# Tuning a minibinder against an Asgard acetyltransferase

The starting design is an 84-residue minibinder, and its target is a GNAT family N-acetyltransferase from the Asgard group. All structures and binding effects here are computed predictions, not experimental findings.

Target sequence: MYLPDFLKEPWMKRITIRPTQTEEIPAILEIILETYKPITALLGRTPGALDETESSLKQRMDNNELYTVLFDQEVIGTFTISYNQAHQLMEVRRVAICSEKQNRGIGSYIMLSAEHLVRLMGEKRLMIETYEDHQQLMDFYLHRGYKVFKKRVNRGNVILLMEKSLWRED

Starting binder: MNEKYKRLQFFFALIQELASKVENKKLSIKEAAEAFAKRASKYASPSDAKDAADNFYERLKDDDKSGNKSLIVFEFFEIMDELI

Backbone model:
């Protein structure tokens, strides 16, 4: 196995991903809200991420689903790993990075970490959801090897359900 | 299922802690491997924990990855399959 070149960048040494601690929840909520708020303008509807609260995030943390992304010791991002009952797949959700740290390297690091974690849980596939009209995000997942397996429509917006196989017998 | 998540979070937190200490030169690679074997025995046999730690040490002892905790964390991922 080889490691992506972005992990060798000097600034990546300052990034830490770990399970969330309770005191981090207010900062995580702020980042989720700021990250997903612009999607309302793009889509004309409110993303489900904007319904999160400190209480809902604490519940995710207590269920061992919530992760914190740090730059040095500062909270700059988050993601969740949980089981999607409807599709019977592990799912990454609530990926958020504060605006001044949004570059494609941190998002790739988050997804690489999540993929390893889910594989270690013994799961063979990982899913995400993204909006068809959000081309840049769709391209990000396509380049990471995710493929659309289902579409659903919610209030006129097409949501793409995408999955990636984490294991290859070859 | 919740127990699997809890065990994985334990290992992930452990490897983040040890990788940070190696990057900051608070532990050598060898010391980190020994600490990993000791803590990993909570969820693995002592023999399996030692084998995983030895593999971790061998992968990193002559490599400049010790200055980058992210690279160290991904080396731990390579050896954790047998402990989960």
């Amino acid at each position: 196995m080889y490691l992506p070149d972005f992990l060798k960048e000097p600034w990546m040494k300052r990034i830490t991903i770990r399970p969330t601690q309770t005191e981090e929840i207010p900062a995580i909520l702020e980042i989720i809200l700021e990250t997903y708020k612009p999607i309302t303008a793009l889509l004309g509807r409110t993303p489900g991420a904007l319904d999160e609260t400190e209480s809902s995030l604490k519940q995710r943390m207590d269920n061992n689903e919530l992760y914190t992304v740090l730059f040095d010791q500062e909270v700059i991002g988050t993601f969740t790993i949980s089981y999607n009952q409807a599709h019977q797949l592990m799912e990454v959700r609530r990926v958020a990075i504060c605006s001044e740290k949004q570059n494609r390297g941190i998002g790739s690091y988050i997804m690489l970490s999540a993929e390893h974690l889910v594989r270690l849980m013994g799961e063979k596939r990982l899913m995400i959801e993204t909006y068809e009209d959000h081309q840049q995000l769709m391209d990000f997942y396509l380049h990471r090897g995710y493929k659309v397996f289902k579409k659903r429509v919610n209030r006129g917006n097409v949501i793409l359900l995408m999955e990636k196989s984490l294991w290859r017998e070859d | 299922m919740n127990e699997k998540y809890k065990r994985l979070q334990f290992f992930f937190a452990l490897i983040q802690e040890l990788a940070s200490k190696v990057e900051n030169k608070k532990l050598s690679i060898k010391e980190a491997a020994e600490a990993f074997a000791k803590r990993a025995s909570k969820y693995a046999s002592p023999s399996d924990a030692k084998d995983a730690a030895d593999n971790f040490y061998e992968r990193l002892k002559d490599d400049d990855k010790s200055g980058n905790k992210s690279l160290i964390v991904f080396e731990f991922f390579e050896i954790m399959d047998e402990l989960i």

The binder leans on the target with helices 1 and 4. On helix 1, Leu8 meets target Leu117, Leu120 and Met121, while Gln9 and Phe12 lie against target Pro19 and Tyr67. On helix 4, Phe74 and Phe77 cover the target helix running from Tyr109 to Leu120, and Asp81 forms a salt bridge with target Arg119.

Each variant mutates the incumbent, the best binder so far, and is compared with it.

## Variant 1

Problem: Is Gln9→Met + Asn68→Met + Lys69→Arg + Leu71→Phe predicted to be deleterious to binding?

Solution: Yes, deleterious, and no reliable pose emerges. In the incumbent, binder Gln9, Asn68 and Lys69 hydrogen-bond to the target backbone at Asn64, Leu7 and Lys13, respectively, while binder Leu71 touches target Leu3. Methionine cannot replace an amide's hydrogen bonds, which may matter, but no mutation is tested alone.

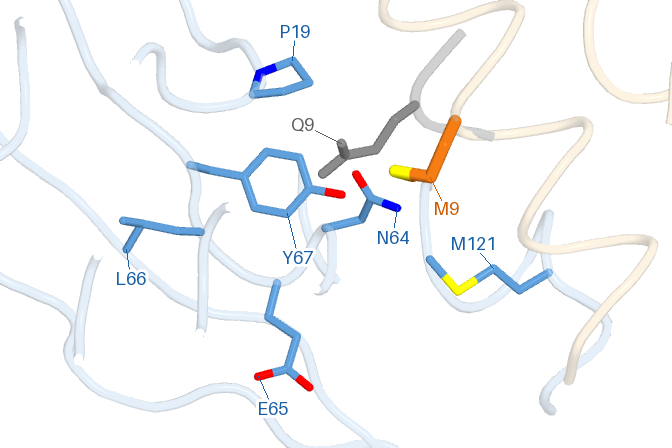
Gln9→Met near target Pro19, Asn64 and Tyr67, with the old side chain gray, the new one orange and target residues blue. In every panel, a dashed line is a polar contact in that particular model; some don't hold up in repeat predictions, and the text doesn't count them.

## Variant 2

Problem: Would swapping the incumbent for Phe77→Val improve predicted binding?

Solution: No, a setback. The binder's Phe77, on helix 4, rests against target His116, Leu117 and Leu120, and the valine variant has no trustworthy pose. A short, branched side chain probably cannot cover this largely hydrophobic surface as the ring does.

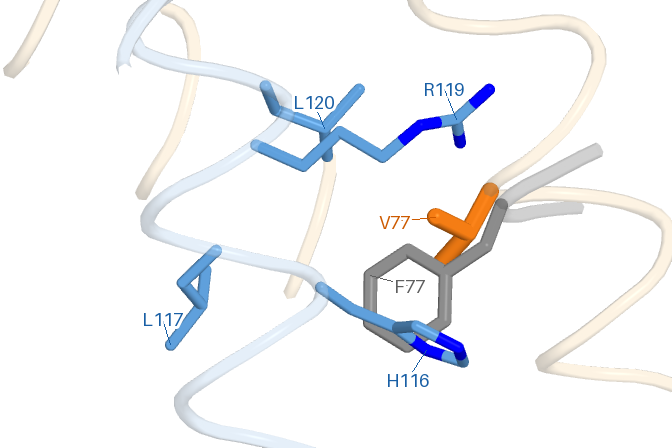
Phe77→Val beside target His116, Leu117 and Leu120.

## Variant 3

Problem: Is modelled binding diminished with Phe12→Leu + Gln16→Asn?

Solution: No, it is enhanced, and this becomes the incumbent. On binder helix 1, Leu12 keeps the phenylalanine's contacts with target Arg18, Tyr67 and Leu117 but gives up Ile17 and Pro19. Binder Asn16 preserves the hydrogen bond to the target's Ile17 backbone. Smaller side chains may let the helix settle better, though neither can take sole credit.

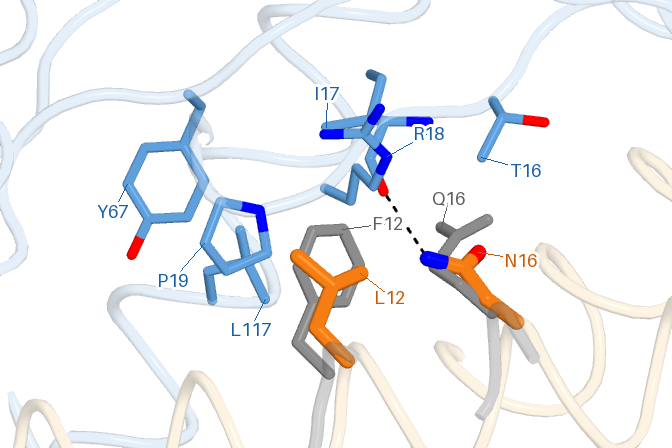
Phe12→Leu + Gln16→Asn with target Ile17, Arg18, Tyr67 and Leu117.

## Variant 4

Problem: Does Val73→Trp + Asp81→Trp harm predicted binding?

Solution: Yes, severely, leaving no dependable pose. In the incumbent, binder Val73 only grazes target Tyr109, while binder Asp81 forms salt bridges with target Arg119 and Arg168. The mutations remove that charge and add bulky rings to helix 4, and either effect could be responsible.

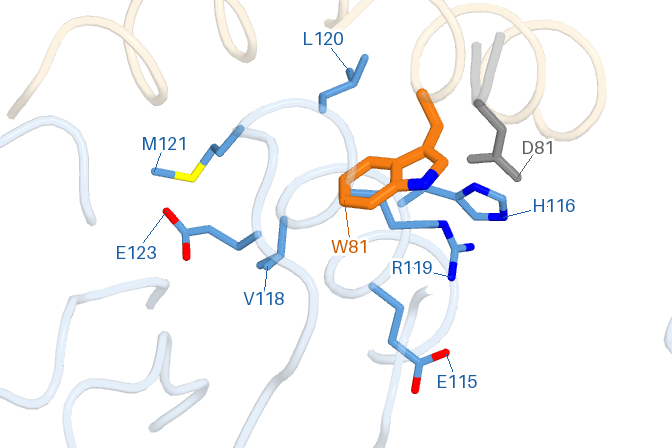
Asp81→Trp near target His116, Arg119 and Leu120, with the variant laid onto the earlier design's pose.

## Variant 5

Problem: Would adopting Tyr5→Met + Asp81→Glu give a better predicted binder?

Solution: Yes, an improvement, and both carry forward. Binder Tyr5 touches target Asn64 and Met121, whereas its replacement lies against target Met90 and Met121, plausibly a good home for a flexible, nonpolar chain. Binder Glu81 rests on target Leu120 without the aspartate's salt bridges, so those appear dispensable here.

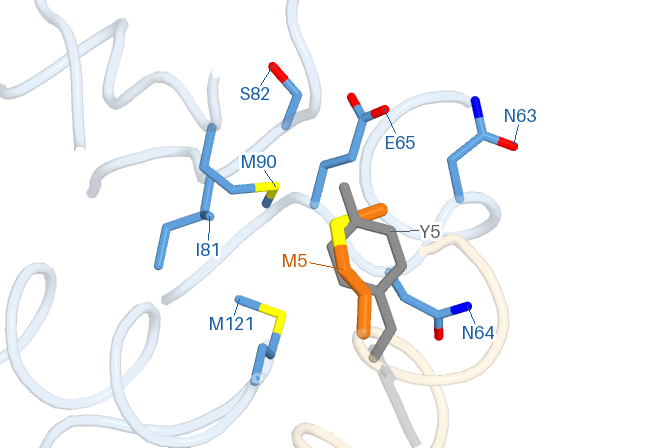
Tyr5→Met beside target Asn64, Met90 and Met121.

## Variant 6

Problem: Does Leu8→Phe + Phe77→Leu diminish computed binding?

Solution: Yes, greatly, and the pose becomes uncertain. Binder Leu8 and Phe77 both contact target Leu117 and Leu120, yet exchanging their side chains does not preserve the fit. A ring may crowd position 8, while leucine, like valine earlier, may underfill position 77.

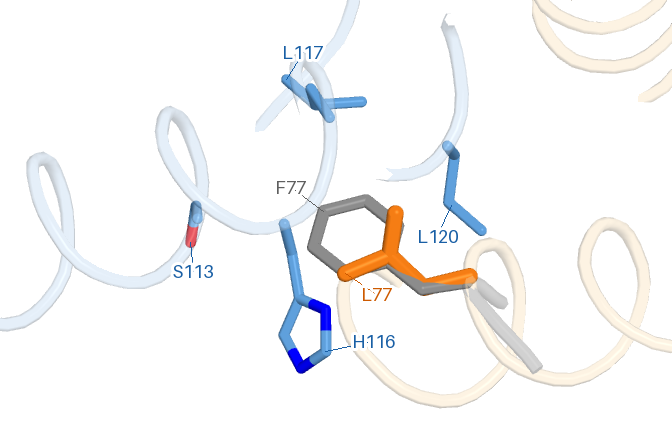
Phe77→Leu against target Ser113, His116, Leu117 and Leu120.

## Variant 7

Problem: Is Gln9→Tyr + Ala13→Met expected to be deleterious?

Solution: Yes, strongly. Binder Tyr9 still touches target Pro19, Asn64 and Tyr67 and hydrogen-bonds to the Leu66 backbone, but loses the glutamine's bond to the Asn64 backbone. Binder Met13, like alanine, reaches only target Pro19. Nearby, binder Lys6, Leu8 and Leu12 lose contacts, suggesting that the added bulk displaces helix 1.

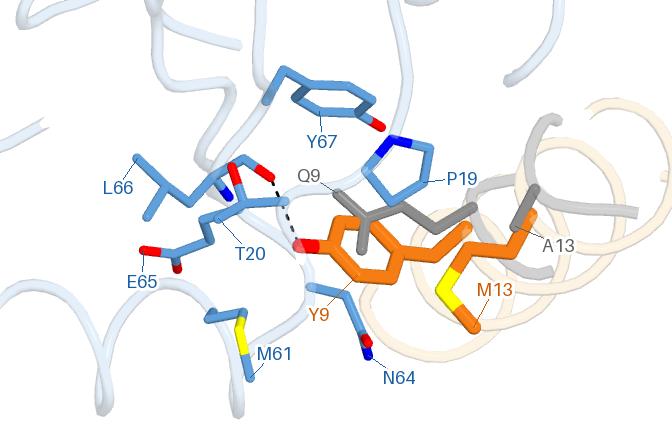
Gln9→Tyr + Ala13→Met with target Pro19, Asn64, Leu66 and Tyr67.

## Variant 8

Problem: Would switching to Gln9→Glu + Asn16→His improve modelled binding?

Solution: No, a major setback, with no credible pose. Glutamate has glutamine's shape but lacks its hydrogen-bond donor, so it may be a poor partner for the target backbone at Asn64 and Leu66. Binder Asn16, which lies against target Arg18, also changes, so the cause remains open.

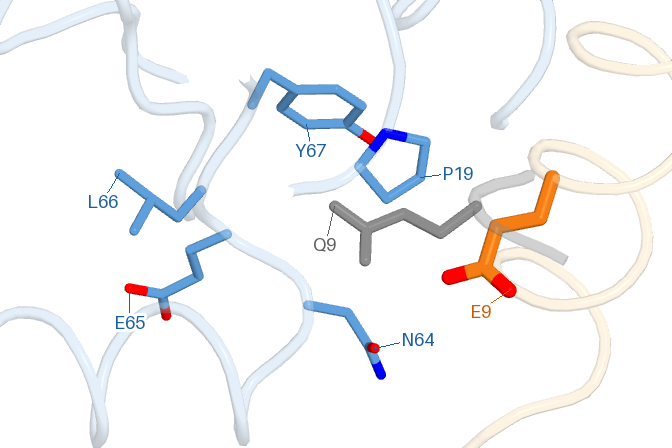
Gln9→Glu near target Asn64, Leu66 and Tyr67.

## Variant 9

Problem: Is predicted binding weaker with Lys6→Gly + Ile72→Ser?

Solution: No, it is about the same, and the incumbent stays. Binder positions 6 and 72 largely let go of target Asn64 and Lys13, respectively. Meanwhile, binder Phe76 gains contact with target Leu117 and Leu120 as binder Phe77 and Glu81 lose some packing, perhaps an even trade.

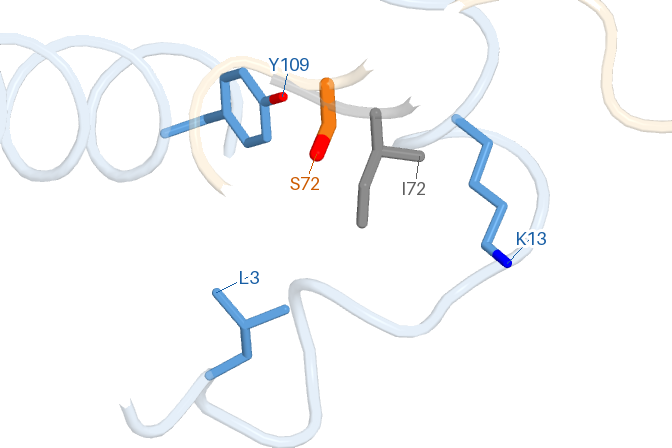
Ile72→Ser near target Lys13 and Tyr109.

## Variant 10

Problem: Is Phe74→His + Phe76→Asp + Phe77→Tyr + Glu81→Leu deleterious in the model?

Solution: Yes, heavily. Binder Phe74 spans target Leu3, Leu7, Tyr109, Leu112, Ser113 and His116, but histidine touches only target Met1. Binder Tyr77 retains just target Leu120, which position 81 also keeps, and position 76 has no stable contact before or after. Making helix 4's aromatic residues more polar probably undermines its hydrophobic packing.

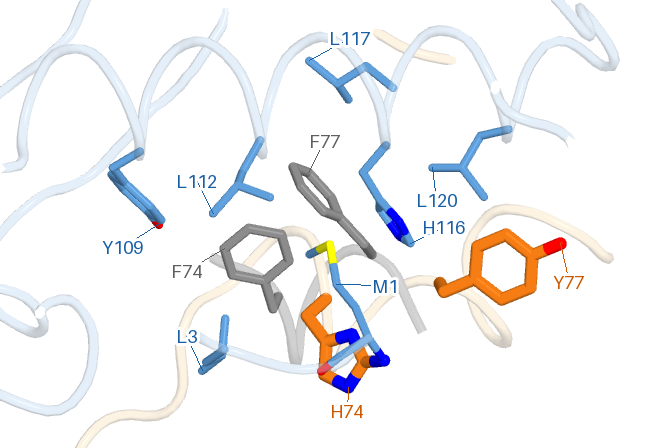
Phe74→His + Phe77→Tyr with target Met1, Tyr109, His116 and Leu120.

## Variant 11

Problem: Would Ala13→Thr + Ser20→Glu + Ser70→Ile + Val73→Ile improve on the incumbent's predicted binding?

Solution: Yes, and it becomes the incumbent. Binder Ser70 has no lasting contact at this stage, whereas isoleucine reaches target Leu7, Met12 and Tyr109. Binder Thr13 only brushes target Pro19, Glu20 makes no stable contact, and position 73 loses target Ile17 and Tyr109. The new hydrophobic packing at 70 is the likeliest contributor, though it is not isolated.

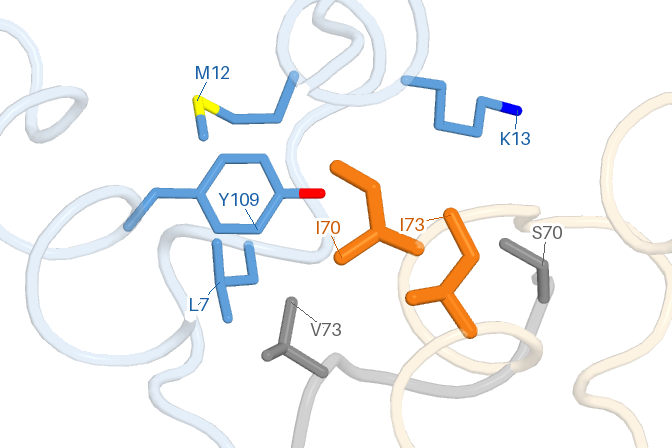
Ser70→Ile + Val73→Ile near target Leu7, Met12 and Tyr109, with the old binder laid onto the new pose.

## Variant 12

Problem: Is computed binding diminished by Leu8→Val?

Solution: No, it is enhanced, and valine is kept. It holds the leucine's contacts with target Leu120 and Met121 and adds Leu117. Binder Leu12 also regains target Leu117, and binder Glu81 hydrogen-bonds to target His116. The smaller side chain may let the helices seat more closely.

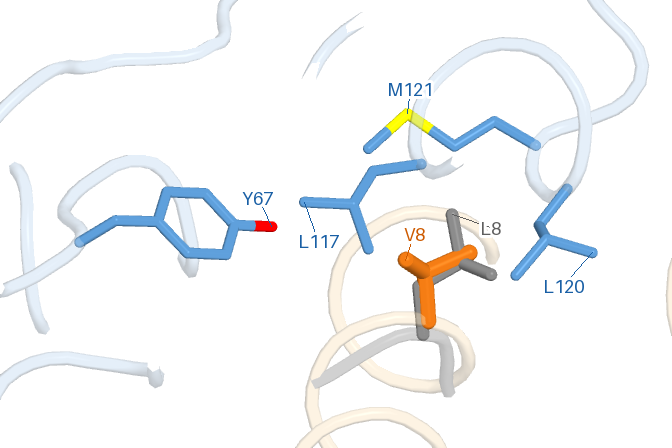
Leu8→Val against target Leu117, Leu120 and Met121.

## Variant 13

Problem: Is Lys69→Glu + Glu75→Ala predicted to hurt binding?

Solution: Yes, sharply. Binder Lys69, early in helix 4, hydrogen-bonds to target Thr16 and the Lys13 backbone, while glutamate loses these bonds and scarcely reaches Lys13. Binder position 75 touches target Met1 either way, so losing the lysine's donor group is the more likely cause.

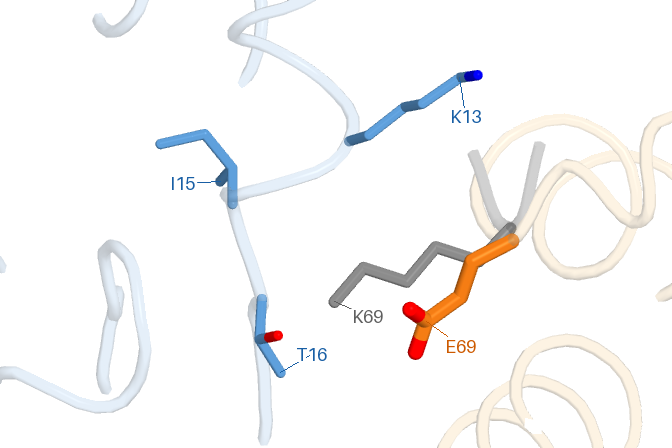
Lys69→Glu beside target Lys13 and Thr16.

## Variant 14

Problem: Would trading the incumbent for Phe74→Met + Ile84→Val improve expected binding?

Solution: No, it is a lateral change and is not kept. Binder Met74 holds target Leu3, Leu7, Tyr109 and Leu112 while releasing Met1 and His116. The binder's terminal Val84 still touches target Leu120. Position 74 seems to need a sizeable nonpolar side chain more than a ring.

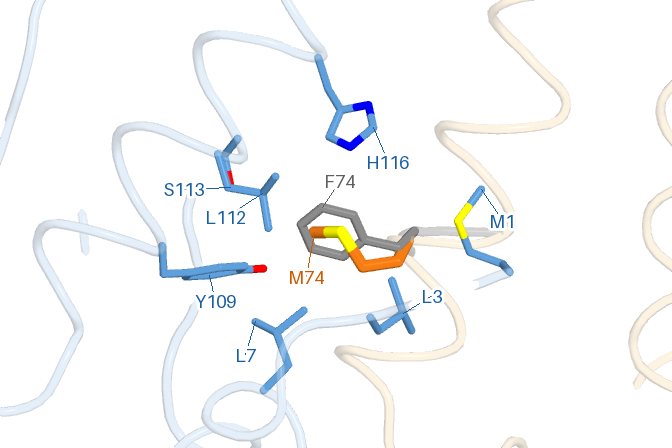
Phe74→Met among target Leu3, Leu7, Tyr109 and Leu112.

## Variant 15

Problem: Does Glu23→Arg weaken modelled binding?

Solution: Yes, it is diminished. Binder Glu23, on helix 1, only skims target Lys13, and arginine makes no stable contact. Binder Lys69, however, loses its packing and backbone hydrogen bond with target Lys13. Reversing the charge near these lysines may unsettle that region.

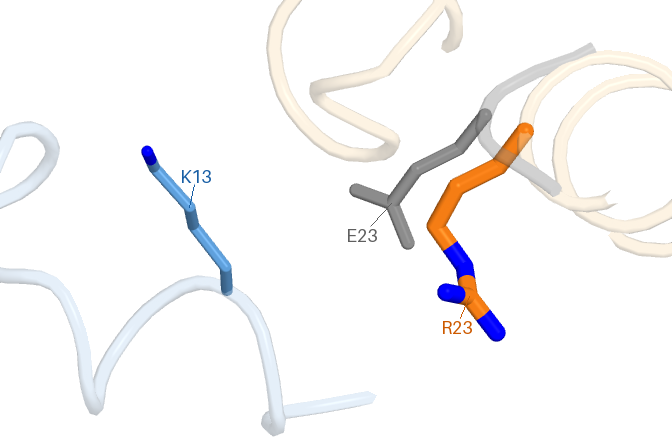
Glu23→Arg near target Lys13.

## Variant 16

Problem: Is Ile70→Arg deleterious to predicted binding?

Solution: Yes, deleterious. Binder Ile70 nestles against target Leu7 and Tyr109. Arginine keeps Tyr109, touches Met12 and hydrogen-bonds to the target backbone at Leu7 and Met12, but binder Lys69 and Glu81 lose packing elsewhere. The new bonds apparently do not repay putting a charge on this hydrophobic patch.

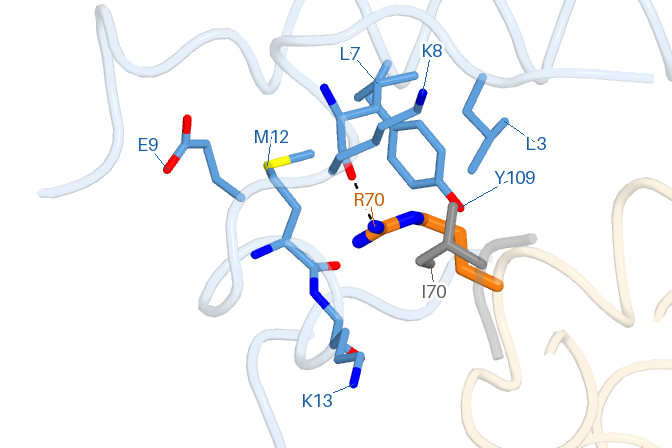
Ile70→Arg with target Leu7, Met12 and Tyr109.

## What this target wants

The best design is variant 12, which has a confidently modelled interface and is predicted to bind far better than the start. It carries Tyr5→Met + Leu8→Val + Phe12→Leu + Ala13→Thr + Gln16→Asn + Ser20→Glu + Ser70→Ile + Val73→Ile + Asp81→Glu.

Final binder: MNEKMKRVQFFLTLINELAEKVENKKLSIKEAAEAFAKRASKYASPSDAKDAADNFYERLKDDDKSGNKILIIFEFFEIMEELI

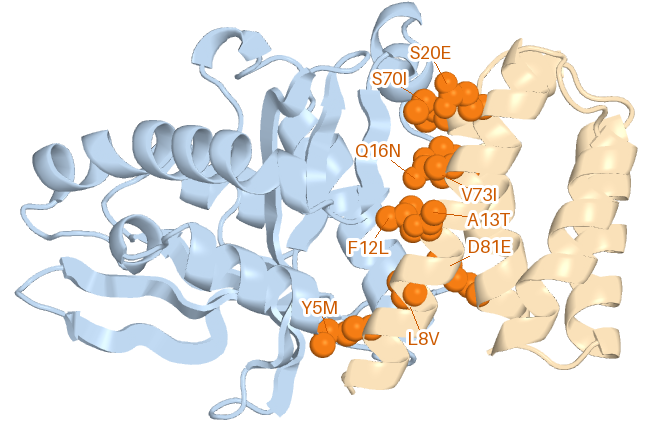
The final complex, with the target pale blue, the binder pale orange and side chains that differ from the start as orange spheres.

On binder helix 1, the predictions favor modest nonpolar side chains: Met5 against target Met90 and Met121, Val8 against target Leu117, Leu120 and Met121, and Leu12 against target Tyr67 and Leu117. The binder's amides Gln9 and Asn16 supply hydrogen bonds to the target backbone.

On helix 4, they favor Lys69 reaching target Lys13 and Thr16, Ile70 and either Phe74 or Met74 covering target Leu7 and Tyr109, and Phe77 over target His116, Leu117 and Leu120. Binder Glu81 complements target His116 and Arg119.

The predictions argue against valine at binder position 77 and arginine at 23 or 70. With less certainty, because these mutations came in groups, they also disfavor replacing Gln9 or Lys69, putting bulky rings at 8, 73 or 81, and making 74 or 77 more polar.